# Mutating a nanobody against a Solirubrobacterales ABM domain protein

The target is an ABM domain-containing protein from a Solirubrobacterales bacterium.

Target sequence: MAVGLRIKFEGGTQEQYDALHSHMGVDQNPPQGLIFHSAGPIEGGWGVIDFWQSREAFDRFVQSRLQPALQELGDRTMQTPPDVREFPVHNITKP

Starting nanobody, numbered sequentially along the chain: QVQLVESGGGSVQAGGSLRLSCAASGYTSSIYSMAWFRQAPGKGDERVAVINTLFGITNYADSVKGRFTISQDNAKNTVYLQMNSLKPEDTALYYCASKDMTSPDNTYKNWGQGTQVTVSS

Structure prediction before any mutation:
Amino acid sequence: MAVGLRIKFEGGTQEQYDALHSHMGVDQNPPQGLIFHSAGPIEGGWGVIDFWQSREAFDRFVQSRLQPALQELGDRTMQTPPDVREFPVHNITKP
Amino acid sequence: QVQLVESGGGSVQAGGSLRLSCAASGYTSSIYSMAWFRQAPGKGDERVAVINTLFGITNYADSVKGRFTISQDNAKNTVYLQMNSLKPEDTALYYCASKDMTSPDNTYKNWGQGTQVTVSS
Repeated sequence: MAVGLRIKFEGGTQEQYDALHSHMGVDQNPPQGLIFHSAGPIEGGWGVIDFWQSREAFDRFVQSRLQPALQELGDRTMQTPPDVREFPVHNITKP
Repeated sequence: QVQLVESGGGSVQAGGSLRLSCAASGYTSSIYSMAWFRQAPGKGDERVAVINTLFGITNYADSVKGRFTISQDNAKNTVYLQMNSLKPEDTALYYCASKDMTSPDNTYKNWGQGTQVTVSS
């Protein structure tokens, strides 16, 4: 079933996030199974809150697009291992 | 339940190298981070290296930066610590720990028993 993910990049910056996000072309080619992606500054770094149709869809995106982009960008993107928290989605309400 | 087992410790002269392994077994699908800690006699614990196992991003303590490398083999749920240019002050019990993304808090939940590294001058 659907999952929510809370990801915190300690020390992460908007510039690092923008480099990663644009490199992957997520806005032009959204990953299969992505319900909603959000990102912004939080205390101590950069935060991402995602909703995915399944954990497997998230894992496929990480392996096929995110990991290669991180390797290609190196020092131009996130340098600190993020904290990752998953929760099962009980309900989604949309306007 | 996750079990972590370290191997590869031993004795080496200063300037030498060792490679440690930490094998994870059990319910490993929720692991997102693995780290190497060390405890020298009479000192507190130090996290020397960490890897986010999903993203592959790593980080190191200043004391080992440039000498130690953490890496992983996701096919076996194993992380490694390559320790080069070893110094006597690297002598410690080395142990691994993991974090789960389904845990209610952001703490290391699983701990190995450790493997001893001794560096002689």

All structures and binding effects here are computed predictions, which only experiments could confirm.

## Trial 1: Asn52→Ser

Binder Asn52, in CDR2, lies against target Pro81 and Pro82 and hydrogen-bonds to the Pro82 backbone. Shortening it to serine is expected to enhance affinity, and this variant becomes the running best.

Ser52 touches only Pro81, and binder Ser103 loses a backbone hydrogen bond to target Arg85. However, binder Leu54 now reaches target Phe58 and Val62. A smaller residue may let CDR2 settle against this nonpolar surface, outweighing the lost bonds.

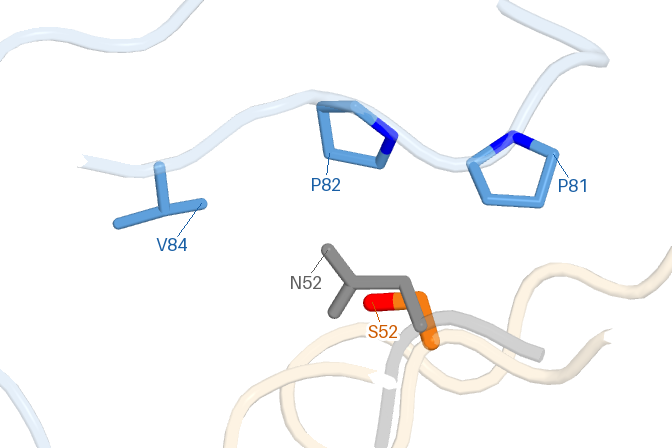
Asn52→Ser beside target Pro81, Pro82 and Val84, with the old side chain gray, the new one orange and target residues blue. The close-ups each come from a single predicted structure, whose polar contacts are dashed; the description keeps to bonds found in a majority of the models.

## Trial 2: Met101→Asn/Pro104→Asn

In CDR3, Met101 touches target Arg55, Val84 and Glu86 and pairs backbone to backbone with Glu86, while binder Pro104 makes a backbone hydrogen bond to target Arg85. Asparagine at both positions is predicted to be harmful, so neither mutation is kept.

Both backbone bonds survive, and Asn101 adds a hydrogen bond to Glu86. Yet Arg55 loses its contact with residue 101 and its bond to binder Ser29. Methionine's reach may matter, though the two mutations cannot be separated here.

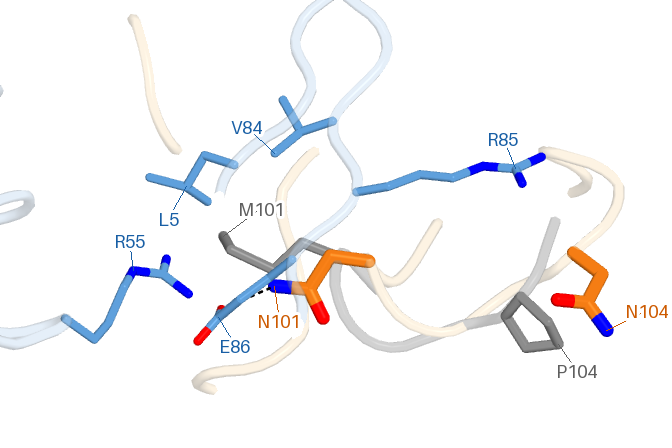
Met101→Asn/Pro104→Asn with target Arg55, Val84, Arg85 and Glu86.

## Trial 3: Ser29→Thr

Ser29, in CDR1, makes a backbone hydrogen bond to target Arg55. Threonine is predicted to be harmless but brings no clear gain, so serine stays.

The same bond forms with Thr29. Because it uses the backbone, an extra methyl group on the side chain probably matters little.

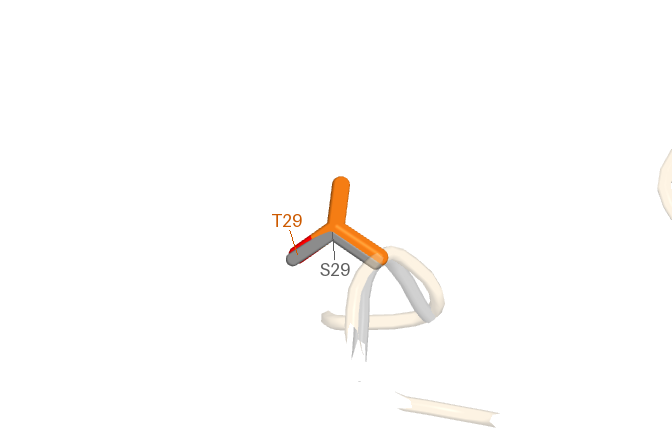
Ser29→Thr, with no target residue near enough to be drawn.

## Trial 4: Ile57→Phe

Ile57 of CDR2 rests on target Leu70, Gln79, Thr80 and Pro81. Phenylalanine here is expected to reduce affinity sharply, and the running best is unchanged.

The ring keeps those partners and adds target Phe9, Met78 and Pro82, so the contacts alone do not explain the result. Perhaps the bulky ring strains the fit against the target's loop. Touching more residues need not mean fitting better.

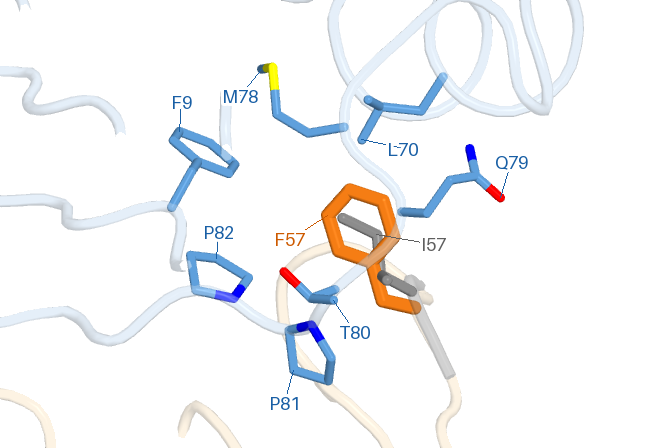
Ile57→Phe among target Phe9, Leu70 and Met78 through Pro82.

## Trial 5: Met101→Lys

Lysine replaces binder Met101, which spans target Arg55, Val84 and Glu86. The mutation is predicted to be damaging and is dropped.

Lys101 only grazes target Arg85, and the backbone pairing with Glu86 disappears. Binder Ser29 also loses its bond to Arg55, and several CDR2 contacts shift. Lysine is long and flexible like methionine, but its positive charge is probably unwelcome near these arginines.

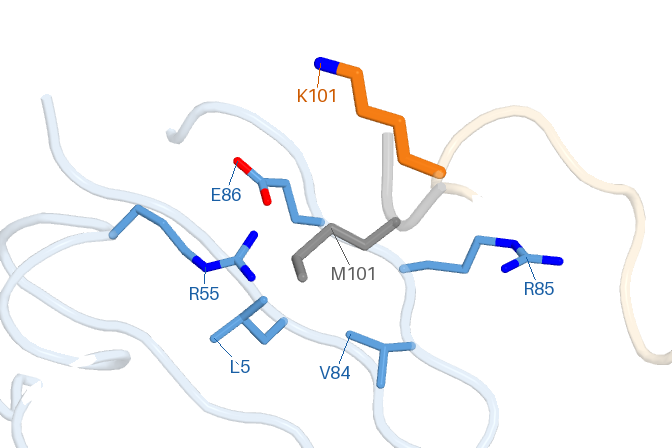
Met101→Lys with target Arg55, Val84, Arg85 and Glu86.

## Trial 6: Tyr32→Asp/Ile57→Leu

Tyr32 in CDR1 leans on target Asp83 and Val84, while binder Ile57 meets target Leu70 and Gln79 through Pro81. Changing them to aspartate and leucine is predicted to be advantageous, and both mutations join Ser52 in the running best.

Asp32 still touches Val84, now hydrogen-bonds to its backbone, and forms a salt bridge with target Arg85. These gains plausibly outweigh the nearby negative charge of Asp83. Leu57 keeps isoleucine's partners, while binder Phe55 trades target Val62 for Phe58 and Val84. Either mutation could contribute to the gain.

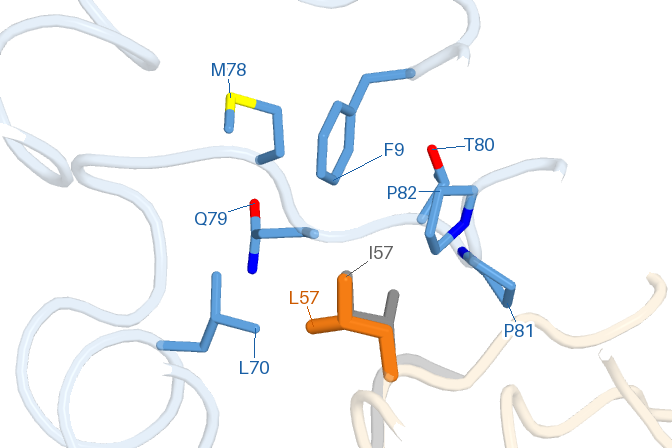
Ile57→Leu among target Phe9, Leu70 and Met78 through Pro82.

## Trial 7: Leu54→Asp/Phe55→Ile

In CDR2, Leu54 touches target Phe58 and Val62 and makes a backbone hydrogen bond to Gln67. Its neighbor Phe55 nestles among target Ile7, Phe9, Phe58, Leu66, Leu70, Pro82 and Val84. Substituting aspartate and isoleucine is predicted to be very harmful, and the pair is discarded.

No reliable binding arrangement emerges, so new contacts cannot be described. Placing a charge on this oily patch while removing an aromatic ring probably undermines the hydrophobic center of the interface.

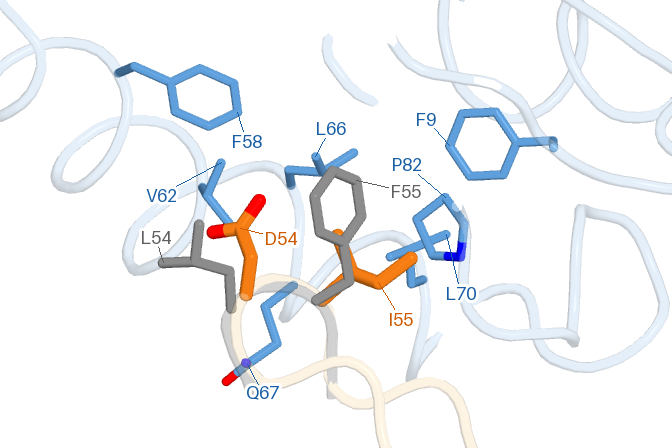
Leu54→Asp/Phe55→Ile laid onto the earlier design's pose, with target Phe9, Phe58, Val62, Leu66, Gln67, Leu70 and Pro82.

## Trial 8: Asp32→Val

Binder Asp32 pairs with the charge of target Arg85 and bonds to the Val84 backbone. With valine in its place, affinity is expected to be greatly reduced, so aspartate remains.

Val32 touches Val84 but can make neither polar interaction, and added CDR3 contacts do not compensate. This single mutation suggests that the salt bridge and hydrogen bond are worth much more than relief from repulsion by target Asp83.

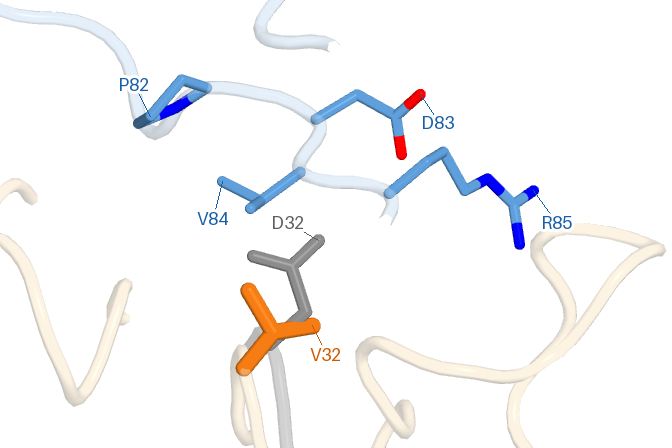
Asp32→Val beside target Pro82, Asp83, Val84 and Arg85.

## Trial 9: Met101→Tyr

In the running best, Met101 contacts target Arg55 and Val84 and pairs with the Glu86 backbone. Tyrosine is expected to reduce affinity and is not adopted.

Tyr101 preserves these contacts, rests against Glu86 and hydrogen-bonds to Arg55. Meanwhile, binder Ser29 loses its bond to Arg55, and binder Asp32 its bond to Val84. The larger ring may win its own contacts at the expense of CDR1.

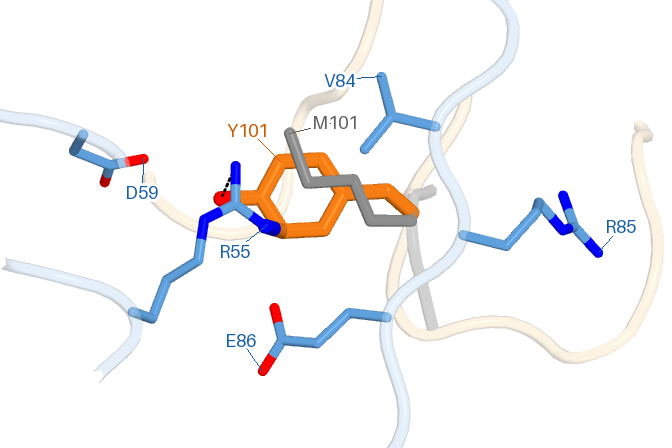
Met101→Tyr with target Arg55, Asp59, Val84, Arg85 and Glu86.

## Trial 10: Phe55→Tyr/Leu57→Phe

Binder Phe55 sits in the hydrophobic patch that includes target Phe58, Leu66 and Leu70, and binder Leu57 covers Leu70 and the adjoining loop. Tyrosine and phenylalanine at these positions are predicted to be severely damaging, leaving the running best as it is.

The model cannot place this variant on the target with confidence. Phenylalanine at 57 was already unfavorable alone, and tyrosine may add the cost of burying a hydroxyl group, although its separate effect is unknown.

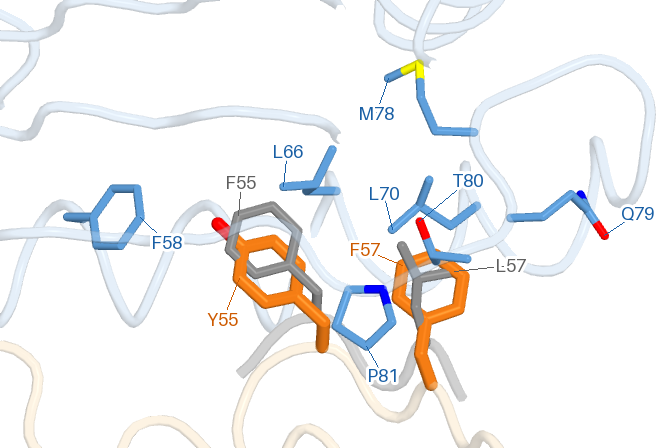
Phe55→Tyr/Leu57→Phe with target Phe58, Leu66, Leu70 and Met78 through Pro81.

## Trial 11: Phe55→Gln

Glutamine replaces binder Phe55, whose ring touches nonpolar residues from the target's strands, helices and loop. The change is predicted to be harmful, so phenylalanine is retained.

Gln55 reaches only target Leu70 and Pro82, giving up Ile7, Phe9, Phe58, Leu66 and Val84. A slim polar side chain presumably covers this surface less well than a broad nonpolar ring.

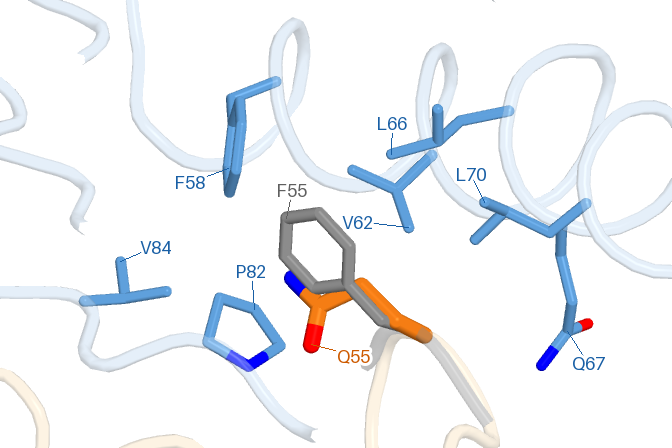
Phe55→Gln among target Phe58, Val62, Leu66, Gln67, Leu70, Pro82 and Val84.

## Trial 12: Ser52→Pro/Leu57→Met

Binder Ser52 and Leu57 both touch target Pro81, and the leucine also meets Leu70, Gln79 and Thr80. Introducing proline and methionine is expected to reduce affinity greatly, and neither is carried forward.

The modelled complex is too uncertain to show contacts. Proline restricts the backbone and removes an amide hydrogen, which could distort CDR2, but methionine may share the responsibility.

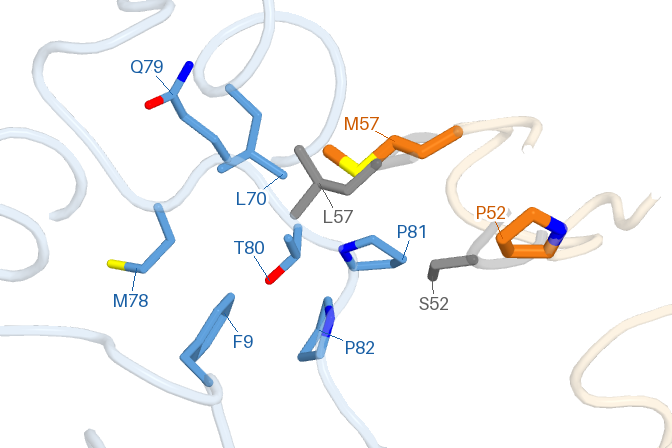
Ser52→Pro/Leu57→Met with target Phe9, Leu70 and Met78 through Pro82.

## Trial 13: Asp100→Leu/Ser103→Asp

In the running best, CDR3 residues Asp100 and Ser103 each make a backbone hydrogen bond to target Arg85. Mutating them to leucine and aspartate is predicted to be helpful, and the variant becomes the running best.

Both bonds persist, and binder Leu54 gains contact with target Asp59 and Gln63. Contacts at the mutated positions do not explain the improvement. Moving the negative charge might suit Arg85 or the shape of CDR3, but neither mutation can be credited alone.

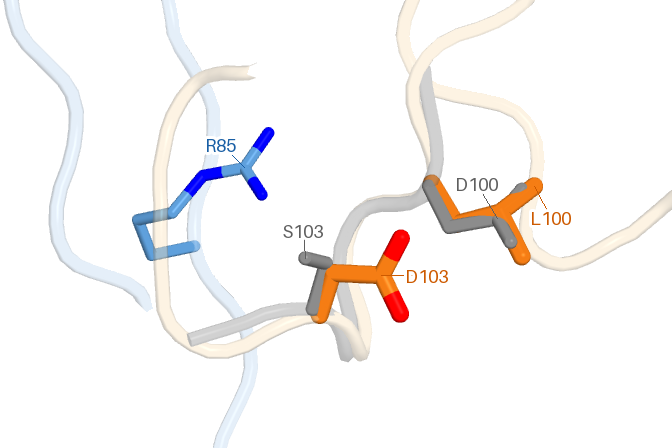
Asp100→Leu/Ser103→Asp beside target Arg85.

## Trial 14: Asp32→Arg/Ser52→Gly

Binder Asp32 engages target Val84 and Arg85, while binder Ser52 rests on target Pro81. The switch to arginine and glycine is predicted to be highly damaging and is set aside.

Arg32 forms a salt bridge with target Asp83, but loses the Val84 hydrogen bond and brings positive charge next to Arg85. Gly52 hardly reaches Pro81, and binder Leu54 leaves target Phe58, Asp59 and Val62. The valine trial points to losing Asp32 as one likely cost, and a looser CDR2 may be another.

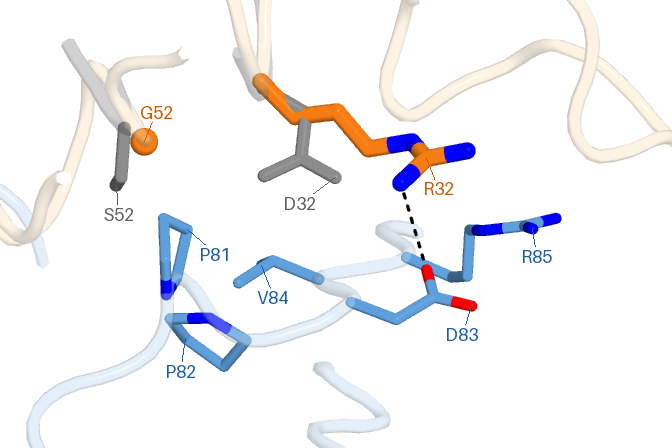
Asp32→Arg/Ser52→Gly along target Pro81 through Arg85.

## Trial 15: Thr102→Lys

Thr102 in CDR3 makes only glancing contact with target Glu86. Lysine is predicted to be tolerated, with no clear benefit, so threonine stays.

Lys102 lies against Glu86 without forming a salt bridge. The position seems peripheral, and placing opposite charges near each other does not guarantee a gain.

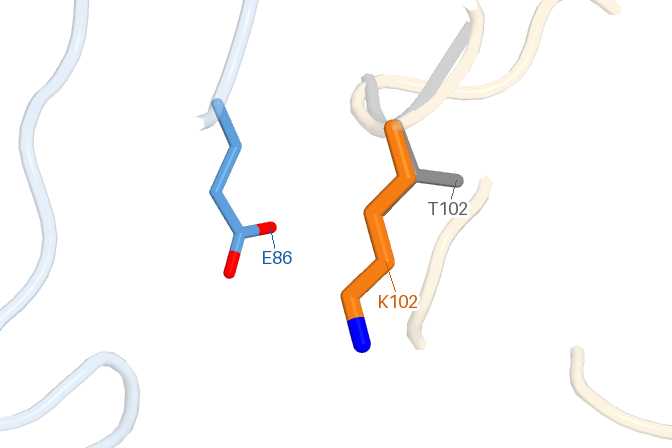
Thr102→Lys beside target Glu86.

## Trial 16: Ser52→Asn/Leu54→Phe

Binder Ser52 touches target Pro81, and binder Leu54 lies along target Phe58, Asp59, Val62 and Gln63. Restoring asparagine at 52 while placing phenylalanine at 54 is predicted to be very harmful, and the running best stands.

Asn52 regains its bond to the target's Pro82 backbone. Phe54 keeps Val62 and the backbone bond to target Gln67 and reaches target Arg55, but loses leucine's other partners. Binder Phe55 and Leu57 also part from target Phe58 and Leu70, respectively. Together, the larger residues may push CDR2 out of its close fit.

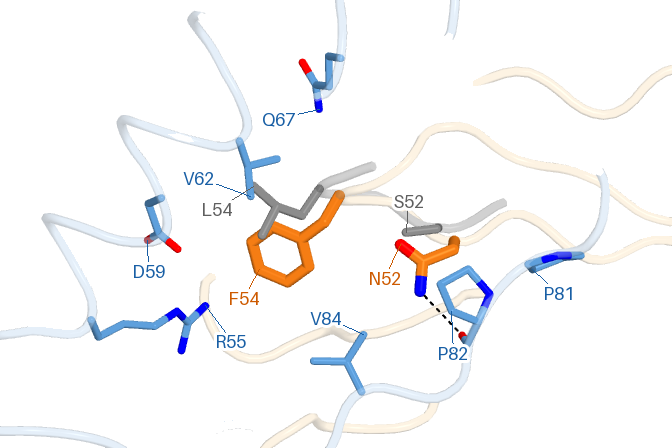
Ser52→Asn/Leu54→Phe with target Arg55, Asp59, Val62, Gln67, Pro81, Pro82 and Val84.

## The resulting design

The best design overall comes from trial 13 and carries Tyr32→Asp/Asn52→Ser/Ile57→Leu/Asp100→Leu/Ser103→Asp. Together, these mutations are expected to enhance affinity greatly over the starting nanobody, and the interface is modelled with confidence.

Final sequence: QVQLVESGGGSVQAGGSLRLSCAASGYTSSIDSMAWFRQAPGKGDERVAVISTLFGLTNYADSVKGRFTISQDNAKNTVYLQMNSLKPEDTALYYCASKLMTDPDNTYKNWGQGTQVTVSS

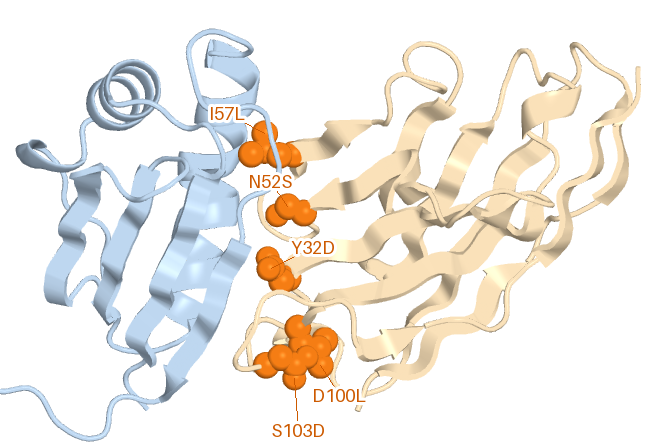
The whole final complex, with the target pale blue, the binder pale orange and side chains that differ from the start as orange spheres.

## What this target wants from a binder

The predictions favor a nonpolar CDR2 surface with closely matched side-chain sizes. Binder Phe55 supplies an aromatic ring for target Phe9, Phe58, Leu66, Leu70, Pro82 and Val84. Beside it, Leu54 lies on the target's helical surface and Leu57 spans target Leu70 and Gln79 through Pro81. At binder position 52, a small serine is preferred to asparagine.

Along the target's strand from Asp83 to Glu86, the predictions favor complementary charges and backbone hydrogen bonds. Binder Asp32 pairs with Arg85 and binder Lys99 with Asp83, while CDR3 residues Leu100, Asp103 and Asp105 make backbone bonds to Arg85. Position 101 is best served by flexible, uncharged methionine, as every replacement tried comes with loss of the bond between binder Ser29 and target Arg55.

The predictions argue against giving up Asp32 or Met101, putting polar glutamine at 55, or enlarging 57 to phenylalanine. Proline or glycine at 52, aspartate or phenylalanine at 54, and isoleucine or tyrosine at 55 also look risky, though each was tried only in a pair. Positions 29 and 102 appear more forgiving.